Target, an N-acetyltransferase from Bacillota: MLSINDLPGYEQVPREHRDYQIDWLHPDDIEQIVALETGFFPEPLTITKLTQLIQEPHTCYIVVRDGKQVIGYIGFQYFLAAAHTISMAVHAGYRREALATVIQKTADAVAKKHGARWFTGEVRVSNEPQLRFLRGLGWHEIGRCENFFKNGEDAIVVWNWL

Starting design, an 83-residue minibinder: NYRFFSRLIRDLFSALRNADDDENNSKILFRILAILIEAALVSEDLFDEAAEYAREVLKARGFSEKTIDQFLEKVKKIVKERK

Here is the predicted structure of the unmutated complex.
């Protein structure tokens, strides 16, 4: 089990959040992650899909817990020198920008140790909070893909050097 | 070694072209981006070669020519600014 204090960027986390535990996804986390997905996304991951994803090669899920409660997570995959976000969320009852920063910087550090040199993802055009968050971290918005999501929503393709 | 990278890029795009139709566009796009960035870091000529393959795969996936052009140009710019 890793403490948030053992990870790059922990000093940017507000002091009240530094007792949370950051760890790899455990199967017992799956139901809570799906619950968070359902609360935030029009097309949430299902229990079946997430169970399949964590078994795929080159796939990584990082979870942040407050006691037994999952309060945030990120899933990503590798190809060549790239990491790609599957999904990411922070529990609504927490300071989302600070915790999201820790989560993303942790994923960046893990990806760098794996050999990744950049991170990429797709964000719904309606998800301005996420676009603003990534922009604040220095990510580039490199393209817009029409009708990318199943509901017909466009995606903004986002990118960051590691 | 240009010839080594050119052959590797060709083989990677061949695999992407043969990917199952069920492969979602997110995974295909991400892999194309990774190949394009690697090619651009090596040389403009290698990037241009990779971009031709990328156009073929992206067009087959329903991306418009205009979207592909803008996407490729932006990728080239972010690599240039890094250098």
């Amino acid at each position: 089990m890793l403490s948030i204090n053992d990870l790059p960027g922990y000093e940017q986390v507000p002091r009240e959040h530094r007792d949370y535990q950051i760890d790899w996804l455990h199967p017992d986390d799956i139901e809570q992650i799906v619950a968070l997905e359902t609360g935030f996304f029009p097309e949430p991951l299902t229990i079946t899909k997430l169970t399949q994803l964590i078994q795929e090669p080159h796939t990584c899920y990082i979870v942040v817990r407050d006691g037994k409660q999952v309060i945030g997570y990120i899933g990503f995959q590798y190809f060549l020198a790239a990491a790609h976000t599957i999904s990411m969320a922070v529990h609504a009852g927490y300071r989302r920008e600070a915790l999201a920063t820790v989560i993303q910087k942790t994923a960046d550090a893990v990806a760098k140790k794996h050999g990744a040199r950049w991170f990429t993802g797709e964000v719904r055009v309606s998800n301005e909070p996420q676009l603003r968050f990534l922009r604040g971290l220095g990510w580039h918005e490199i393209g817009r893909c029409e009708n990318f999501f199943k509901n017909g929503e466009d995606a903004i393709v986002v990118w960051n050097w590691l | 070694n240009y010839r080594f990278f050119s052959r590797l890029i060709r083989d990677l795009f061949s695999a992407l072209r043969n990917a199952d139709d069920d492969e979602n566009n997110s995974k295909i796009l991400f892999r194309i981006l990774a190949i394009l960035i690697e090619a651009a870091l090596v040389s403009e000529d290698l990037f241009d070669e990779a971009a031709e393959y990328a156009r073929e795969v992206l067009k087959a996936r329903g991306f418009s020519e205009k979207t592909i052009d803008q996407f490729l140009e932006k990728v080239k710019k972010i690599v240039k600014e890094r250098k």

The site lies mostly on the target's β-strands. The binder's helix 2 runs from the polar pair His84 and Glu122 across Phe79 and Leu80 to Trp118, while its helix 4 covers Ile142, Val157, Trp159 and Trp161.

Every structure and outcome here comes from computer prediction, with nothing measured in a lab. Each mutant is compared with the baseline, the best design so far, which at first is the starting design.

## Mutant 1: S26Y and L29P

Applied together, S26Y and L29P yield a looser predicted binder. The binder's Ser26 hydrogen-bonds to target His84 and Glu122, whereas Tyr26 only rests against His84 and Phe148. Pro29 also meets Phe148, but proline lacks the backbone NH a helix relies on. Either change could be responsible, and both are dropped.

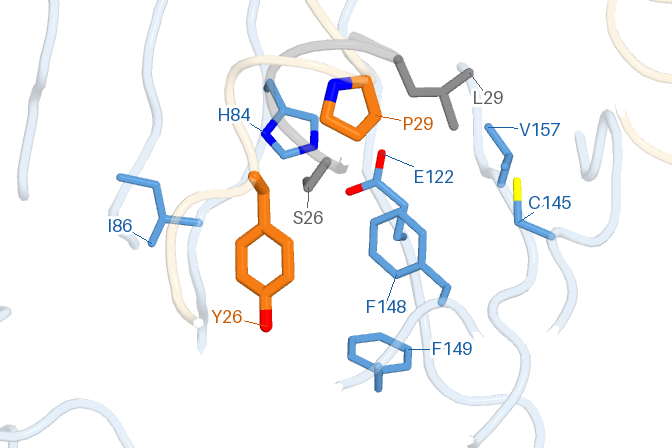
S26Y and L29P near His84, Glu122 and Phe148, with old side chains gray, new ones orange and target residues blue. Only one of the repeated predictions is pictured each time, with dashes for its possible hydrogen bonds; the text goes by what most predictions agree on, which may be fewer bonds.

## Mutant 2: N25L and L29R

If the binder takes on N25L and L29R, its engagement will likely be severely impaired. Both original residues only graze the target, near its Phe148. The mutant has no reliable placement, so its contacts cannot explain the loss, though a long, charged arginine may fit poorly here. The baseline stays.

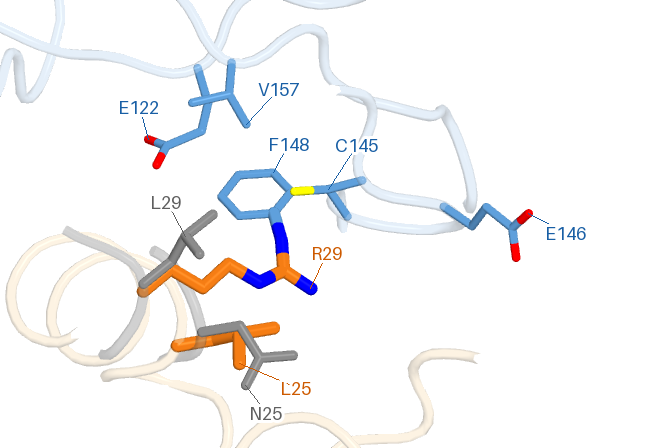
N25L and L29R beside target Glu122, Phe148 and Val157.

## Mutant 3: R31K and E38L

Following R31K and E38L, predicted binding is enhanced. Lys31 lies against target Phe79 as arginine did. Leu38 gives up a salt bridge to target Arg117 and only brushes Leu80 and Trp118, while binder Leu12 and Leu41 reach Leu80 and Trp161, respectively. Removing a charge beside nonpolar residues may outweigh the lost bridge, although neither mutation is tested alone. This becomes the baseline.

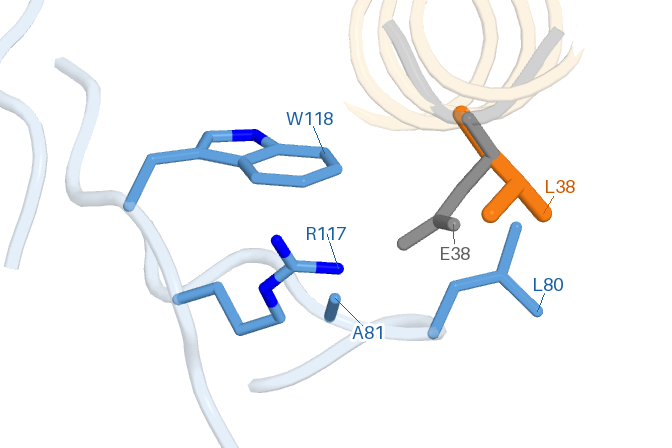
E38L near target Leu80, Arg117 and Trp118.

## Mutant 4: A34N and F71H

With A34N and F71H, the target is expected to be bound far worse than by the baseline. Binder Ala34 sits against target Phe79, and binder Phe71 covers Ile142, Gly143, Cys145 and Val157. No trustworthy pose emerges for the mutant. Both mutations put polar groups into nonpolar contacts, plausibly shedding water without gaining hydrogen bonds. Neither is kept.

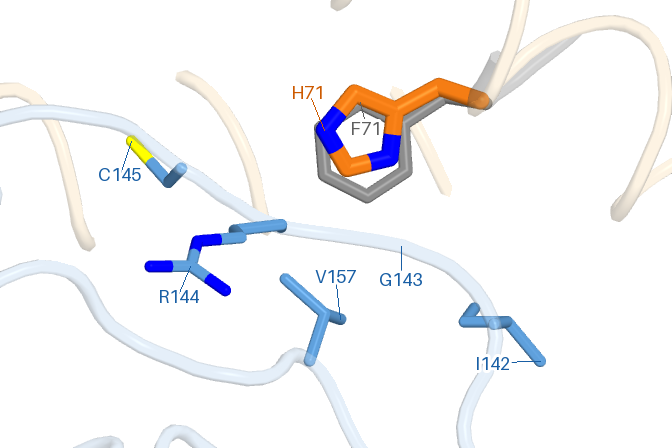
F71H by target Ile142, Cys145 and Val157.

## Mutant 5: L12N

Under L12N, computed affinity goes up. Leu12, in helix 1, leans on target Leu80, whereas Asn12 merely skims Phe79. Binder Phe30 adds a contact with target Ala83, suggesting that helix 2 settles slightly differently, but the contacts do not clearly explain the gain. L12N joins the baseline.

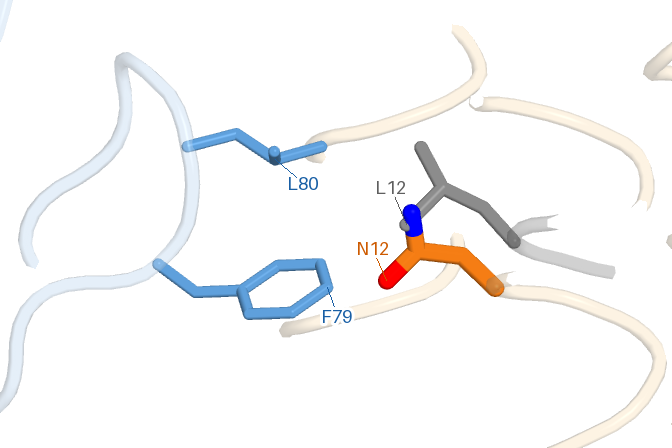
L12N beside target Phe79 and Leu80.

## Mutant 6: T67S

The T67S variant shows reduced predicted binding. Thr67, in helix 4, lightly touches target Arg144 and Cys145, and serine makes no lasting contact. The residues differ by just a methyl group, which may help seat this end of the helix. Threonine stays.

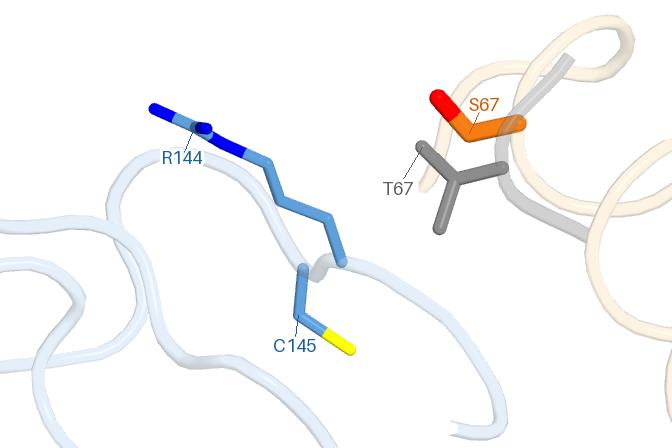
T67S next to target Arg144 and Cys145.

## Mutant 7: I78L and R82H

Together, I78L and R82H yield a binder predicted to be about equivalent to the baseline. Position 78 keeps target Trp159 while trading Trp161 for His140, and His82 lies against Trp161 as arginine did. One way of covering these rings seems about as good as the other. The baseline is unchanged.

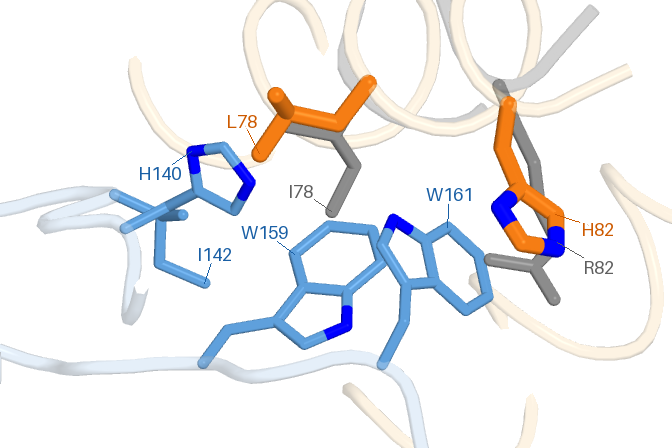
I78L and R82H with target His140, Trp159 and Trp161.

## Mutant 8: K31E, Q70V and R82K

If the binder takes on K31E, Q70V and R82K, its engagement will likely be impaired. Positions 31 and 82 still meet target Phe79 and Trp161. However, valine cannot reproduce Gln70's side-chain hydrogen bonding, and the bond to target Arg144's backbone is lost. The salt bridge from binder Lys27 to target Glu56 also goes, perhaps because Glu31, one turn away, competes for the lysine. All three are dropped.

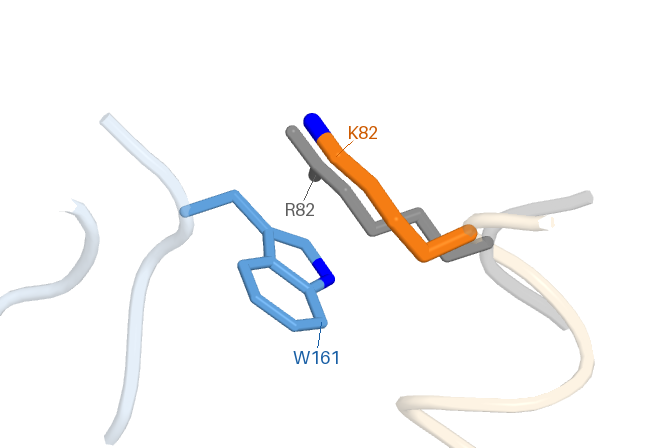
R82K against target Trp161.

## Mutant 9: I37G and K74N

Following I37G and K74N, modelled binding is enhanced. Gly37 gives up isoleucine's packing against target Trp118 and Trp161. Asn74 keeps lysine's contact with target Ile142 and adds a hydrogen bond to its backbone. Binder Leu33, Leu38 and Val75 gain contacts with Ile142, Leu80 and Trp159, respectively. The new bond, a closer fit allowed by glycine, or both may account for the gain. This becomes the baseline.

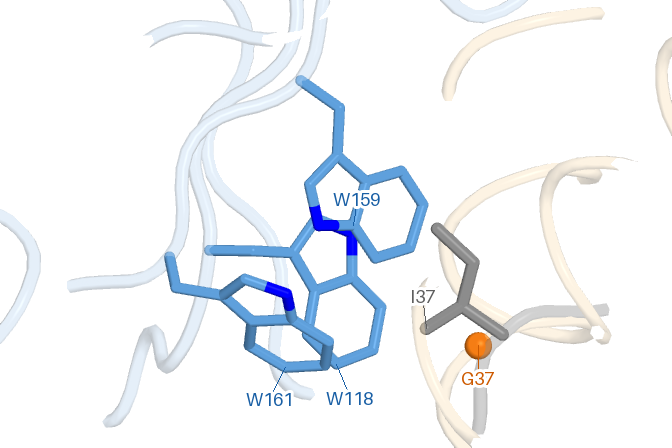
I37G facing target Trp118, Trp159 and Trp161.

## Mutant 10: F63Y and N74D

With F63Y and N74D, the target is predicted to be bound worse than by the baseline. Tyr63 keeps the binder loop's contact with target Cys145, but Asp74 loses the hydrogen bond to Ile142's backbone. Unlike asparagine, charged aspartate cannot donate a hydrogen bond, which makes it the likelier cause. Neither is retained.

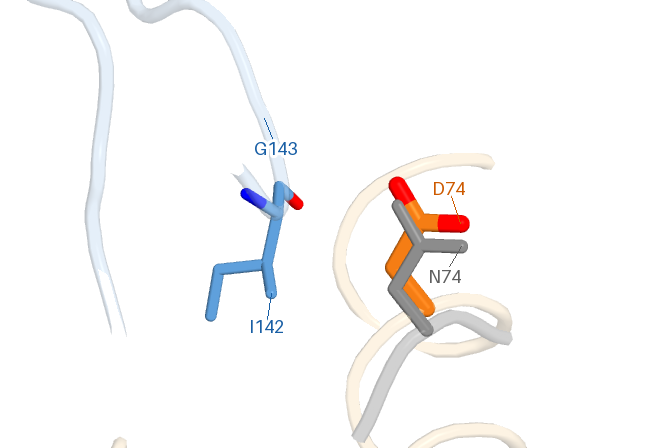
N74D beside target Ile142 and Gly143.

## Mutant 11: K31W and R82M

Under K31W and R82M, predicted affinity goes down. The new side chains keep their respective target partners, Phe79 and Trp161, but two positive charges are removed and binder Lys27 loses its bridge to Glu56. New contacts from binder Asn25 and Leu29 apparently do not compensate. The baseline stands.

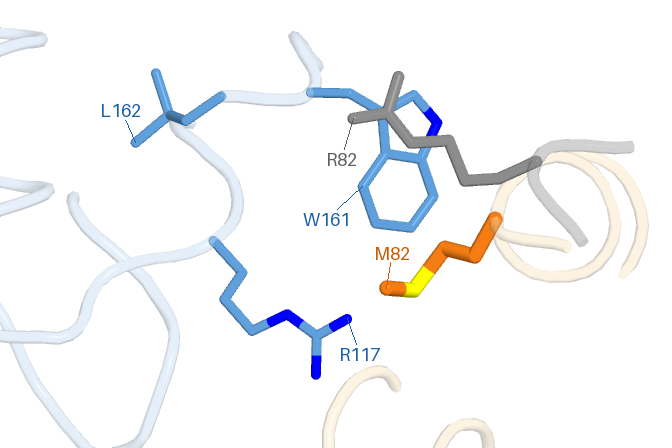
R82M near target Arg117, Trp161 and Leu162.

## Mutant 12: R82H

The R82H variant shows essentially unchanged predicted binding. Histidine still rests on target Trp161, and binder Val79 picks up Trp159. Both arginine and histidine offer a flat group that can lie against a tryptophan ring, which may explain the tie. Arg82 remains.

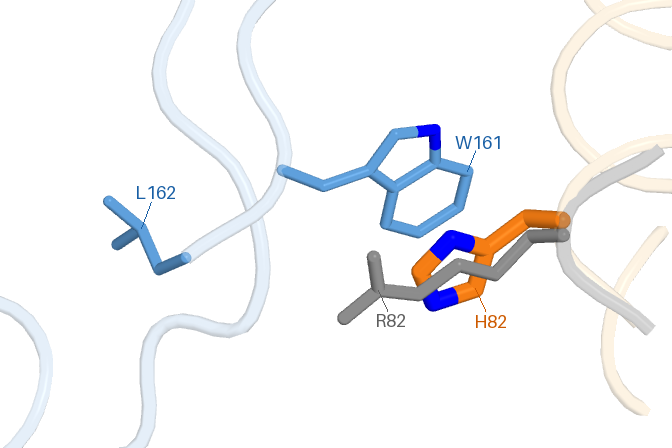
R82H beside target Trp161 and Leu162.

## Mutant 13: L33T, V75A and R82K

Combined, L33T, V75A and R82K yield a looser predicted binder. Position 33 shifts from target Ile142 to Trp159, Ala75 loses valine's contact with Trp159, and Lys82 stays on Trp161. The binder also loses Ser26's hydrogen bond to His84 and Lys27's bridge to Glu56. Shrinking two nonpolar side chains may unsettle the wider interface. None is carried forward.

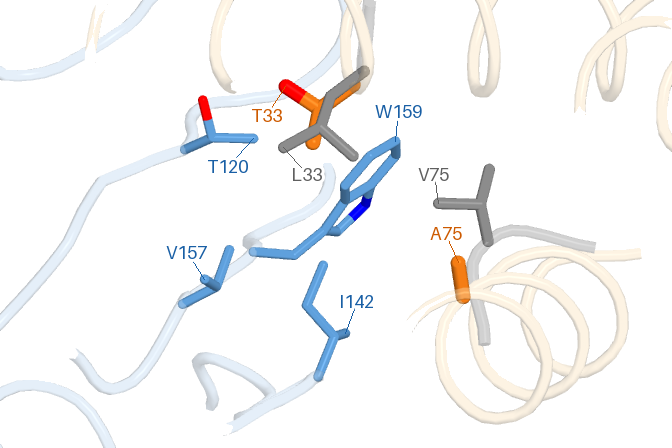
L33T and V75A near target Ile142, Val157 and Trp159.

## Mutant 14: I35L, F71L and E81D

If the binder takes on I35L, F71L and E81D, its engagement will likely be enhanced. Position 35 moves from target Phe79 to Leu80. Leu71 retains Ile142 and Val157 while releasing Gly143 and Cys145, and position 81 stays clear of the target. Binder Asn25 and Phe63 gain Phe148, and Leu29 gains Glu122. A smaller, still nonpolar residue at 71 may let this region close up, though its share is not isolated. All three enter the baseline.

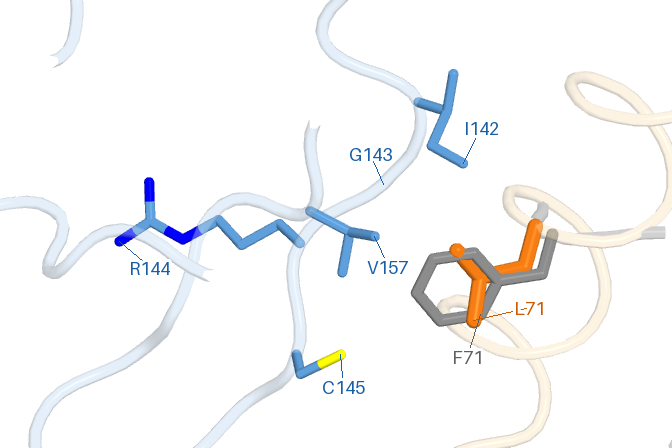
F71L by target Ile142, Cys145 and Val157.

## Mutant 15: N74S

Following N74S, predicted binding is about the same. Serine preserves both the packing against target Ile142 and the hydrogen bond to its backbone, suggesting that either small, neutral hydrogen-bonding residue serves here. Asn74 stays.

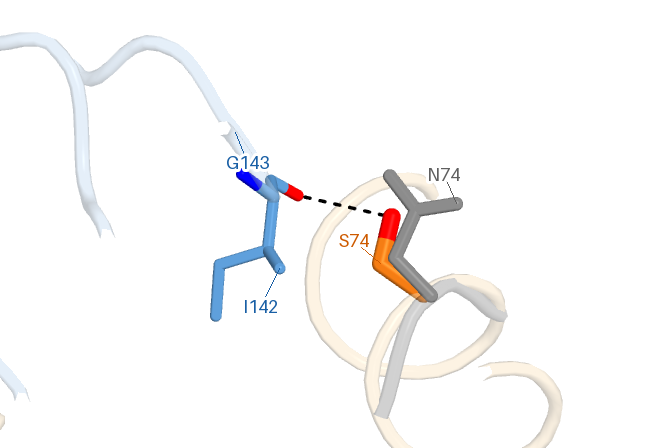
N74S next to target Ile142 and Gly143.

## Mutant 16: S64H, L71W and N74W

With S64H, L71W and N74W, the target is expected to be bound worse than by the baseline. His64 loses serine's hydrogen bond to target Glu146. Trp71 leaves Ile142 and Val157 for Cys145, while Trp74 keeps the backbone bond and spreads over Ile142 through Cys145 and Val157. Binder Thr67 loses its bond to Arg144's backbone. The bulky rings may crowd out their neighbors, so broader contact at one position need not help. The mutant is set aside.

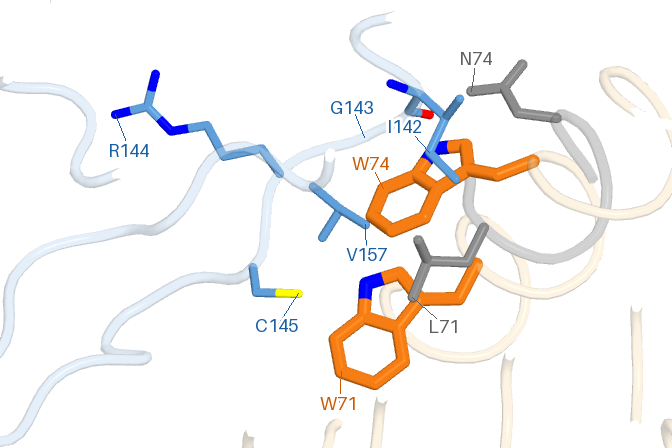
L71W and N74W along target Ile142 to Cys145 and Val157.

## Mutant 17: L41M and R82H

Under L41M and R82H, computed affinity holds roughly steady. Position 41 trades target Trp118 for Trp161, which His82 also touches. Swapping one nonpolar contact for another appears to cost little. The baseline is retained.

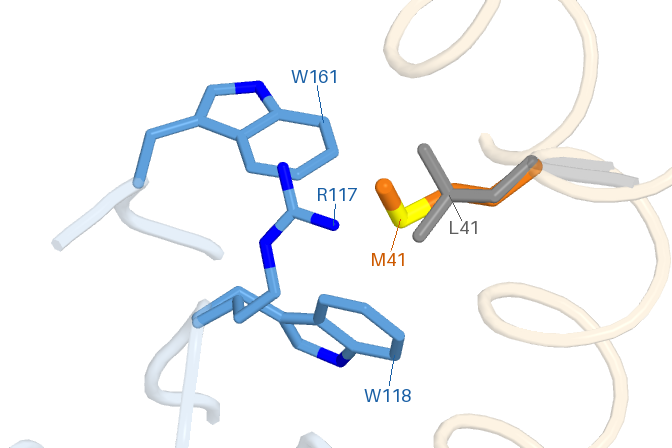
L41M near target Arg117, Trp118 and Trp161.

## The final design

The best design overall is mutant 14, predicted to bind far better than the start, with a confidently modelled interface. It carries L12N, R31K, I35L, I37G, E38L, F71L, K74N and E81D.

Final sequence: NYRFFSRLIRDNFSALRNADDDENNSKILFKILALLGLAALVSEDLFDEAAEYAREVLKARGFSEKTIDQLLENVKKIVKDRK

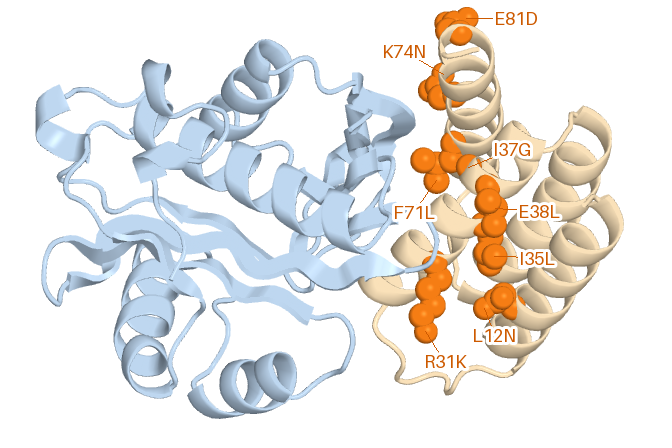
The final complex, with the target pale blue, the binder pale orange and side chains that differ from the start as orange spheres.

## What this target wants

The predictions favor a nonpolar center. On helix 2, binder Phe30 covers the target's surface around Phe79 and His84, supported by Leu33, a small Ala34 and Leu35. On helix 4, Leu71 meets Ile142 and Val157, while Val75, Ile78 and Val79 cover Trp159 and Trp161. Binder position 82 accepts arginine or histidine, and position 37 needs no large side chain.

Around that center, they favor well-placed polar partners: binder Ser26 for His84 and Glu122, Lys27 for Glu56, Ser64 for Glu146, Thr67 and Gln70 for Arg144's backbone, and asparagine or serine at 74 for Ile142's backbone.

They disfavor serine at 67. Other warnings come from combined mutations and are less certain: avoid proline or arginine at 29, polar residues at 34 and 71, glutamate or tryptophan at 31, smaller residues at 33 and 75, aspartate at 74, and paired tryptophans at 71 and 74.